Shaping a Minibinder for a Vibrio HPt Protein

An exposed phenylalanine marks the hydrophobic end of a site on our target, an HPt domain-containing protein from Vibrio. Facing it is a 73-residue minibinder with three helices. Every structure and outcome we discuss comes from computation, and none has been measured.

The target: MTKPTYGFSPDTIAGLVGEEGIEELLTEYQGLANQYLAMPAPALGEVVNATFYRTVHSLKAASQFVGAERVAEEALALETACKDGAVCNGAITTMATDLQLQLKDINTQITHYLQSR

The starting binder, our first working design: SAPPDSAEGLLRRIMEASIQEDEAGIERLEAAARPDEAKIREERSILAQTQELLRELPRSDVIDIWRRFIAVA

What happens to binding if we make G25R in the binder's first helix? No net effect is predicted. Glycine has no steady partner, whereas arginine lies against the target's Y53 and hydrogen-bonds to it. Meanwhile binder E43 and I46 lose their hold on target R54, perhaps cancelling the gain. We keep glycine.

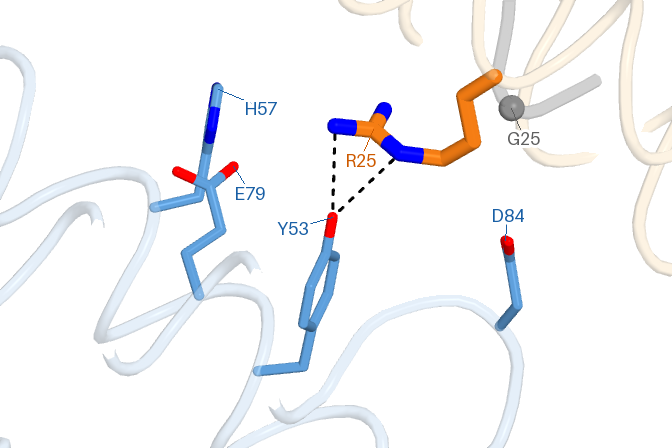
G25R near target Y53, H57, E79 and D84, with the old side chain gray, the new one orange and target residues blue. The close-ups each come from a single predicted structure, whose polar contacts are dashed; the discussion ignores those that don't recur across predictions.

Does L10W, in the same helix, help or hurt? It is predicted to be neutral. Both side chains rest on the target's F65. Tryptophan adds a hydrogen bond to that residue's backbone, and binder P4 reaches target T12 and L16, yet the extra contacts bring no clear advantage. Leucine stays.

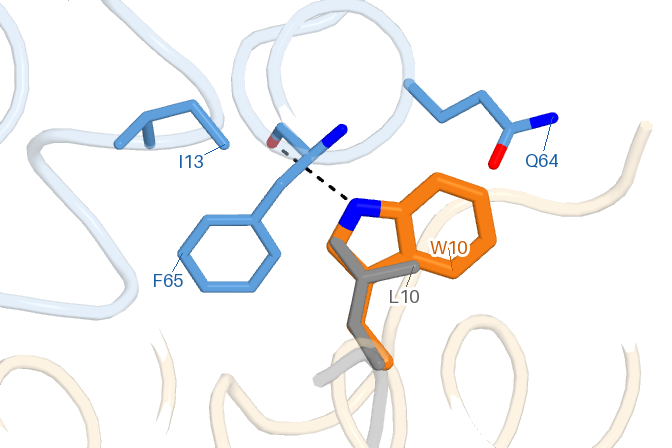
L10W beside target I13, Q64 and F65.

Could you say whether E21N is favourable? It is predicted to be strongly unfavourable. This first-helix glutamate hydrogen-bonds to target H57 and pairs with target K60. With asparagine, the binder cannot be placed reliably. Losing both charge and reach may be responsible, and we retain glutamate.

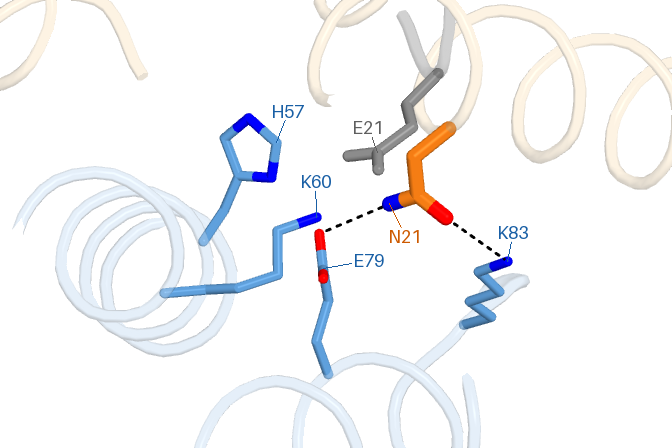
E21N among target H57, K60, E79 and K83.

What is the net effect of A7I, early in the first helix? A predicted loss in binding. Alanine only grazes the target's L16, V17 and F65, while isoleucine presses against all three. That looks like a sensible hydrophobic match, so the contacts do not explain the loss. Alanine remains.

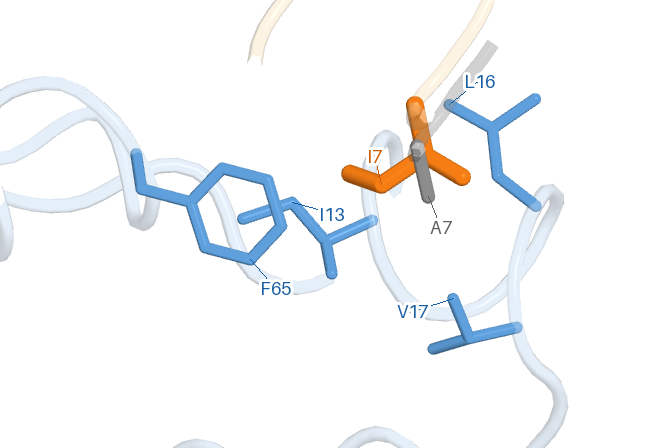
A7I facing target I13, L16, V17 and F65.

Is R67H, in the third helix, an improvement or a liability? A severe liability, by prediction. Arginine lies along the target's E28, and the mutant yields no trustworthy complex. A shorter, mostly uncharged histidine probably suits this acidic neighbour poorly, so we keep arginine.

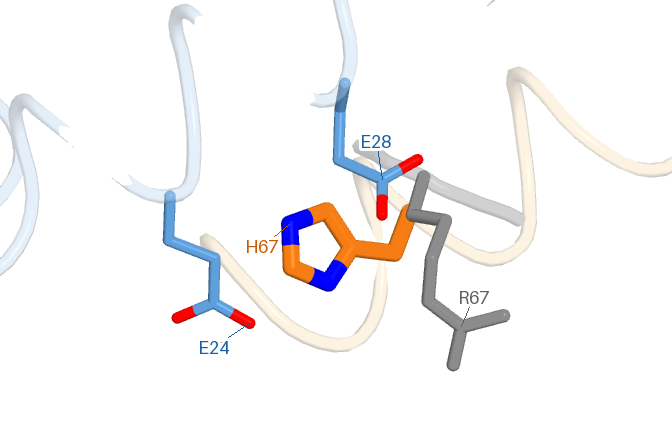
R67H near target E24 and E28.

Would you call I14E, in the first helix, a favourable substitution? The prediction says yes. Isoleucine touches the target's A61, Q64 and F65. Glutamate keeps A61, forms a salt bridge with target K60, and meets target H57 with a hydrogen bond involving the backbone. Its carbon stem apparently preserves some packing while its tip satisfies the lysine.

The surroundings rearrange too. Binder E21 leaves target K60 and the like-charged E79 for Y53 and the backbone of D84. Binder D22 pairs with target R54, and binder S18 loses its hydrogen bond to target H57. This mutant becomes the working design.

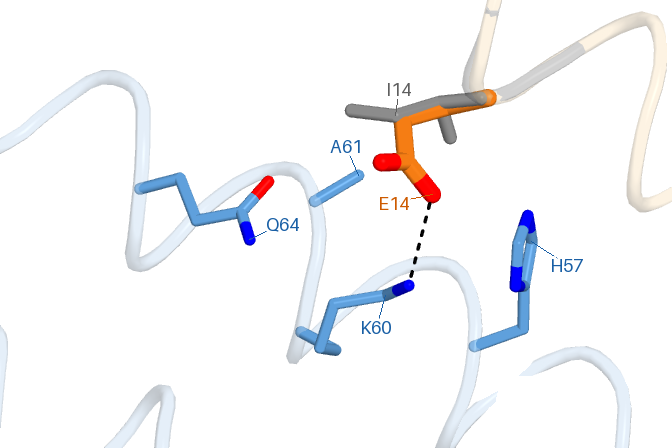
I14E with target H57, K60, A61 and Q64, the old binder laid onto the new pose.

What does S18H, a turn further along, do to binding? It brings a large predicted loss. Serine now only brushes the target's H57, and with histidine no dependable arrangement emerges. The ring may be too bulky here. We keep serine.

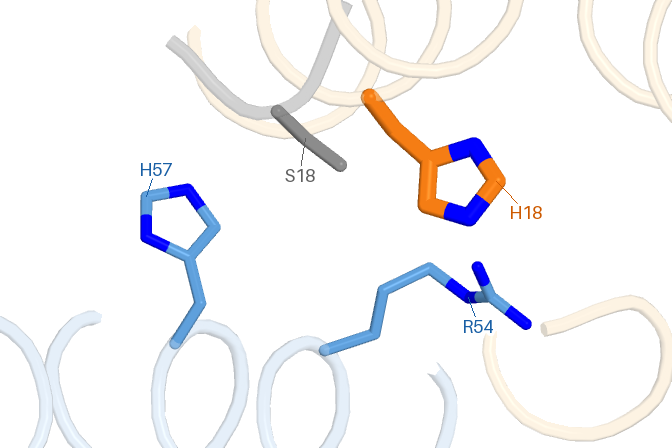
S18H near target R54 and H57.

Does W66F, in the third helix, improve binding or weaken it? It improves predicted binding. Tryptophan contacts the target's L25, E28, Y29 and A62. Phenylalanine keeps L25 and A62 and trades the others for target F65, while binder I70 reaches target E28. The smaller, wholly nonpolar ring may fit this hydrophobic patch better. We carry it forward with I14E.

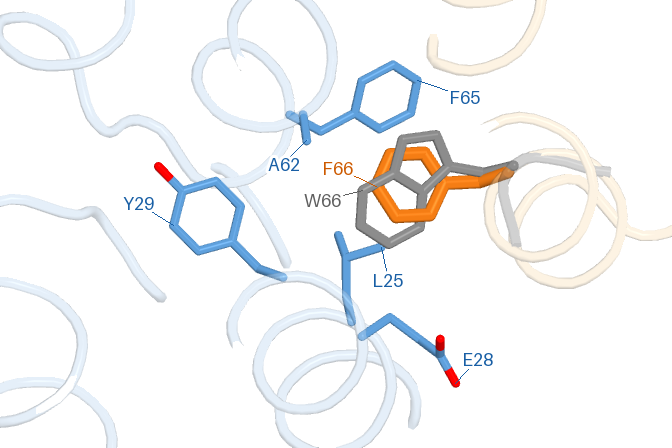
W66F among target L25, E28, Y29, A62 and F65.

With that phenylalanine in place, is S18H favourable? No, predicted binding is again far worse. This time histidine settles against the target's R54 and H57, where serine hardly made contact. But binder D22 and R67 lose their salt bridges to target R54 and E24 respectively, and binder I70 leaves target S58. The added bulk seems to unsettle the wider interface, so serine stays.

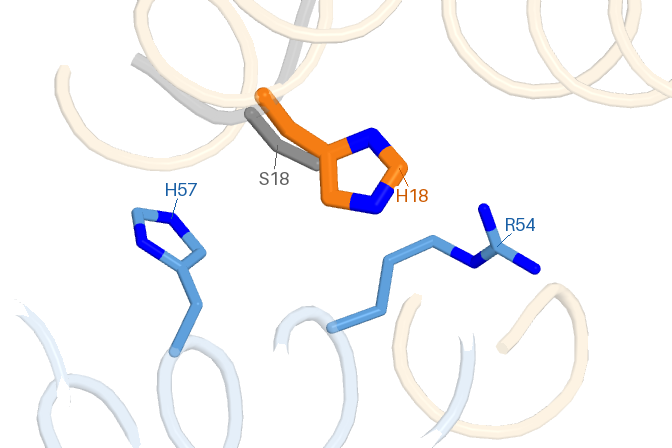
S18H in the I14E/W66F binder, beside target R54 and H57.

What is the net result of I70Q, in the third helix? A large loss in computed binding. Isoleucine sits against the target's E28, L32 and S58. Glutamine keeps L32 and hydrogen-bonds to S58, but that bond probably cannot repay the cost of taking an amide out of water and giving up nonpolar packing. We retain isoleucine.

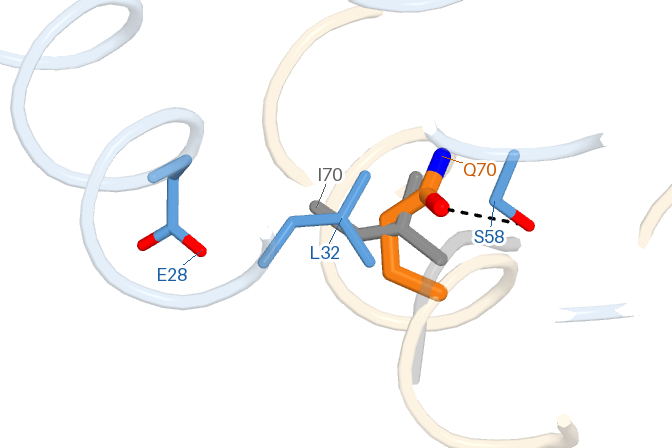
I70Q against target E28, L32 and S58.

Is E43D, in the second helix, an asset or a liability? It is predicted to be a serious liability. Glutamate forms a salt bridge with the target's R54, whereas aspartate, one carbon shorter, finds no lasting partner. Binder E21 also trades target Y53 for a salt bridge with K83, and binder E14 loses its backbone hydrogen bond with target H57. Charge without reach seems insufficient, and glutamate stays.

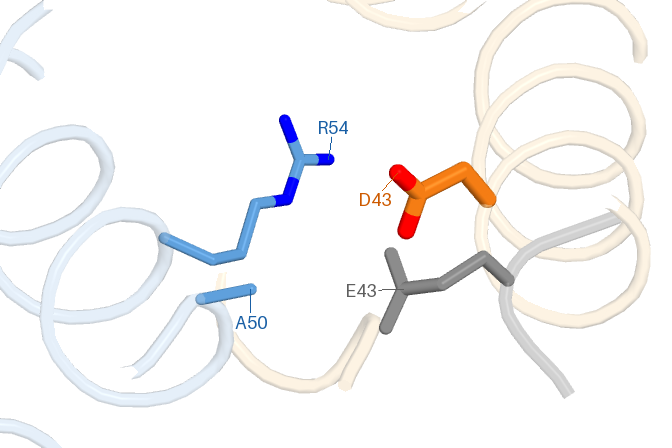
E43D near target A50 and R54.

Can you tell whether nearby I46A is favourable? It is unfavourable in the model. Isoleucine leans on the target's R54, which alanine scarcely reaches. Arginine has a hydrocarbon stem as well as a charge, and covering it probably helps. We keep isoleucine.

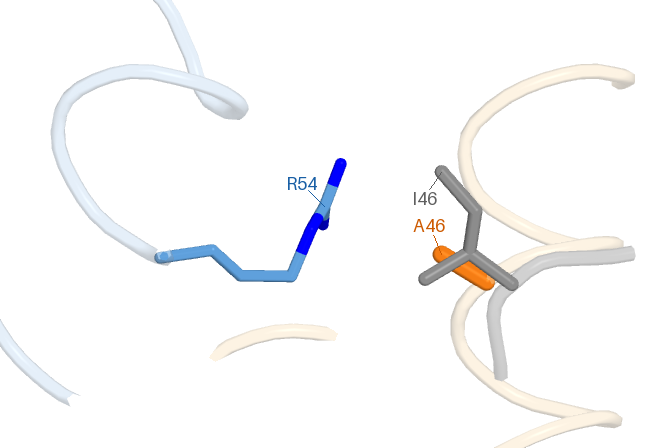
I46A beside target R54.

What happens if we make G25R in the present working design? A net gain in binding is predicted. Where glycine had no stable contact, arginine now rests on the target's A50. It lies near the like-charged target R54, and binder I70 leaves target E28, so the contacts explain the gain only partly. Unlike before, however, binder E43 and I46 hold on to R54, which may let the new contact pay off. We adopt the substitution.

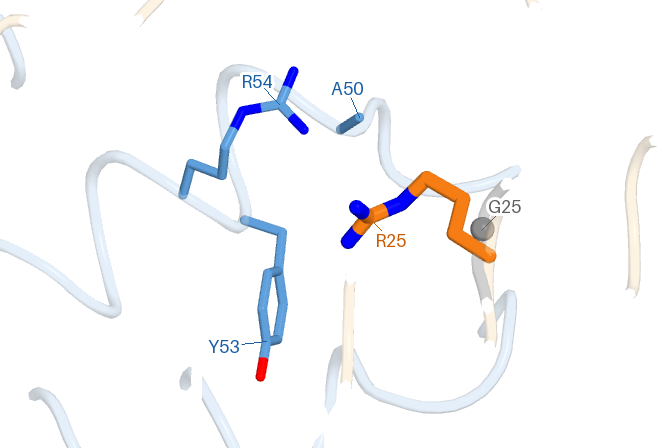
G25R with target A50, Y53 and R54.

Does E21D strengthen binding or undermine it? Neither, according to the prediction. Glutamate touches the target's Y53 and K83 and hydrogen-bonds to the backbone of its D84. Aspartate hydrogen-bonds to Y53 and forms a salt bridge with K83. Each also sits near a target acid, D84 before and E79 after, so the exchange looks even. Glutamate remains.

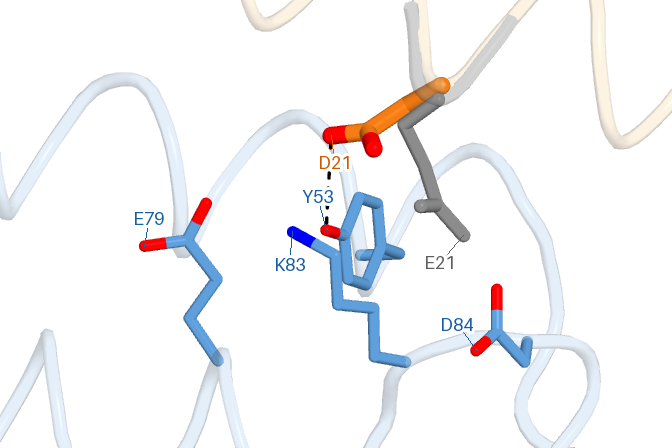
E21D among target Y53, E79, K83 and D84.

Would you expect I63R, in the third helix, to be favourable? It is computed to be highly unfavourable. Isoleucine nestles against the target's V17 and E24. Arginine contacts target V17 and L25 without forming a salt bridge, and binder F69 loses target H57. An unpaired charge on a hydrophobic surface is the likely cost. Isoleucine stays.

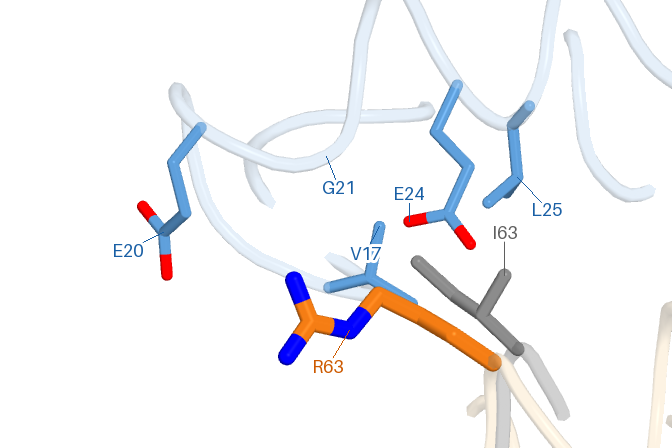
I63R near target V17, E20, G21, E24 and L25.

What is the net effect of A73G, at the binder's tail? A large predicted loss. Alanine skims the target's R54, and glycine only skims its R54, H57 and S58, which explains little. Further off, binder E14 loses its backbone hydrogen bond with target H57 and its packing against K60, and binder E21 leaves target Y53. A more flexible end may shift how the binder sits. We keep alanine.

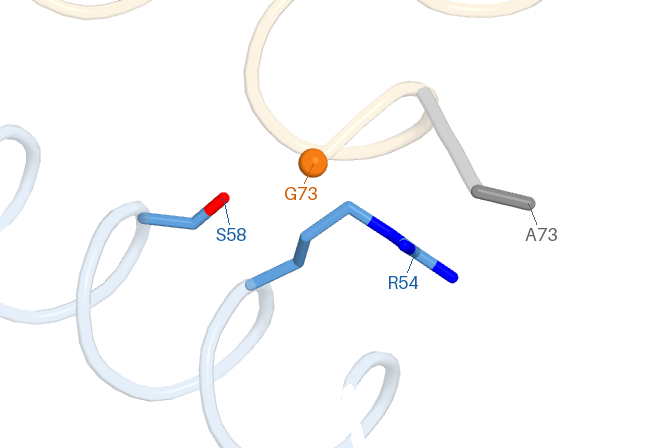
A73G with target R54 and S58, the old binder laid onto the new pose.

The best design overall is therefore I14E/G25R/W66F. It is predicted to bind far better than the start, and its interface is modelled with confidence.

Its sequence: SAPPDSAEGLLRREMEASIQEDEARIERLEAAARPDEAKIREERSILAQTQELLRELPRSDVIDIFRRFIAVA

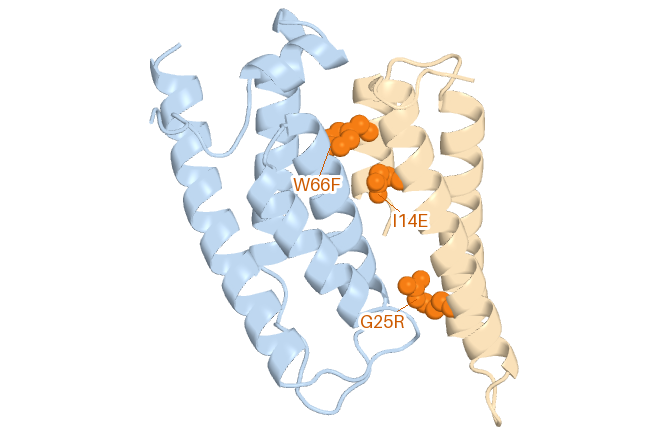
The final complex, with the target pale blue, the binder pale orange and the side chains of I14E/G25R/W66F as orange spheres.

So what does this target want? At its hydrophobic end, the predictions favour nonpolar side chains of the appropriate size. Binder A7, L10, L11 and F66 surround target F65, binder I63 covers target V17, and binder I70 covers target L32. Bigger is not automatically better: phenylalanine is preferred to tryptophan at binder position 66, and alanine to isoleucine at 7.

Across the polar part, they favour charges that reach their partners. Binder E14 pairs with target K60, and binder D22 and E43 pair with target R54, with binder I46 alongside. Either acid serves at binder position 21. Arginine suits 67, and it helps at 25 in the design where the contacts to target R54 survive.

The predictions argue against putting glutamine at binder position 70 or arginine at 63, shortening 43, 46 or 67, replacing the acid at 21 with asparagine, crowding 18 with histidine, or ending the chain in glycine. Judge each new contact by what happens to the rest of the interface.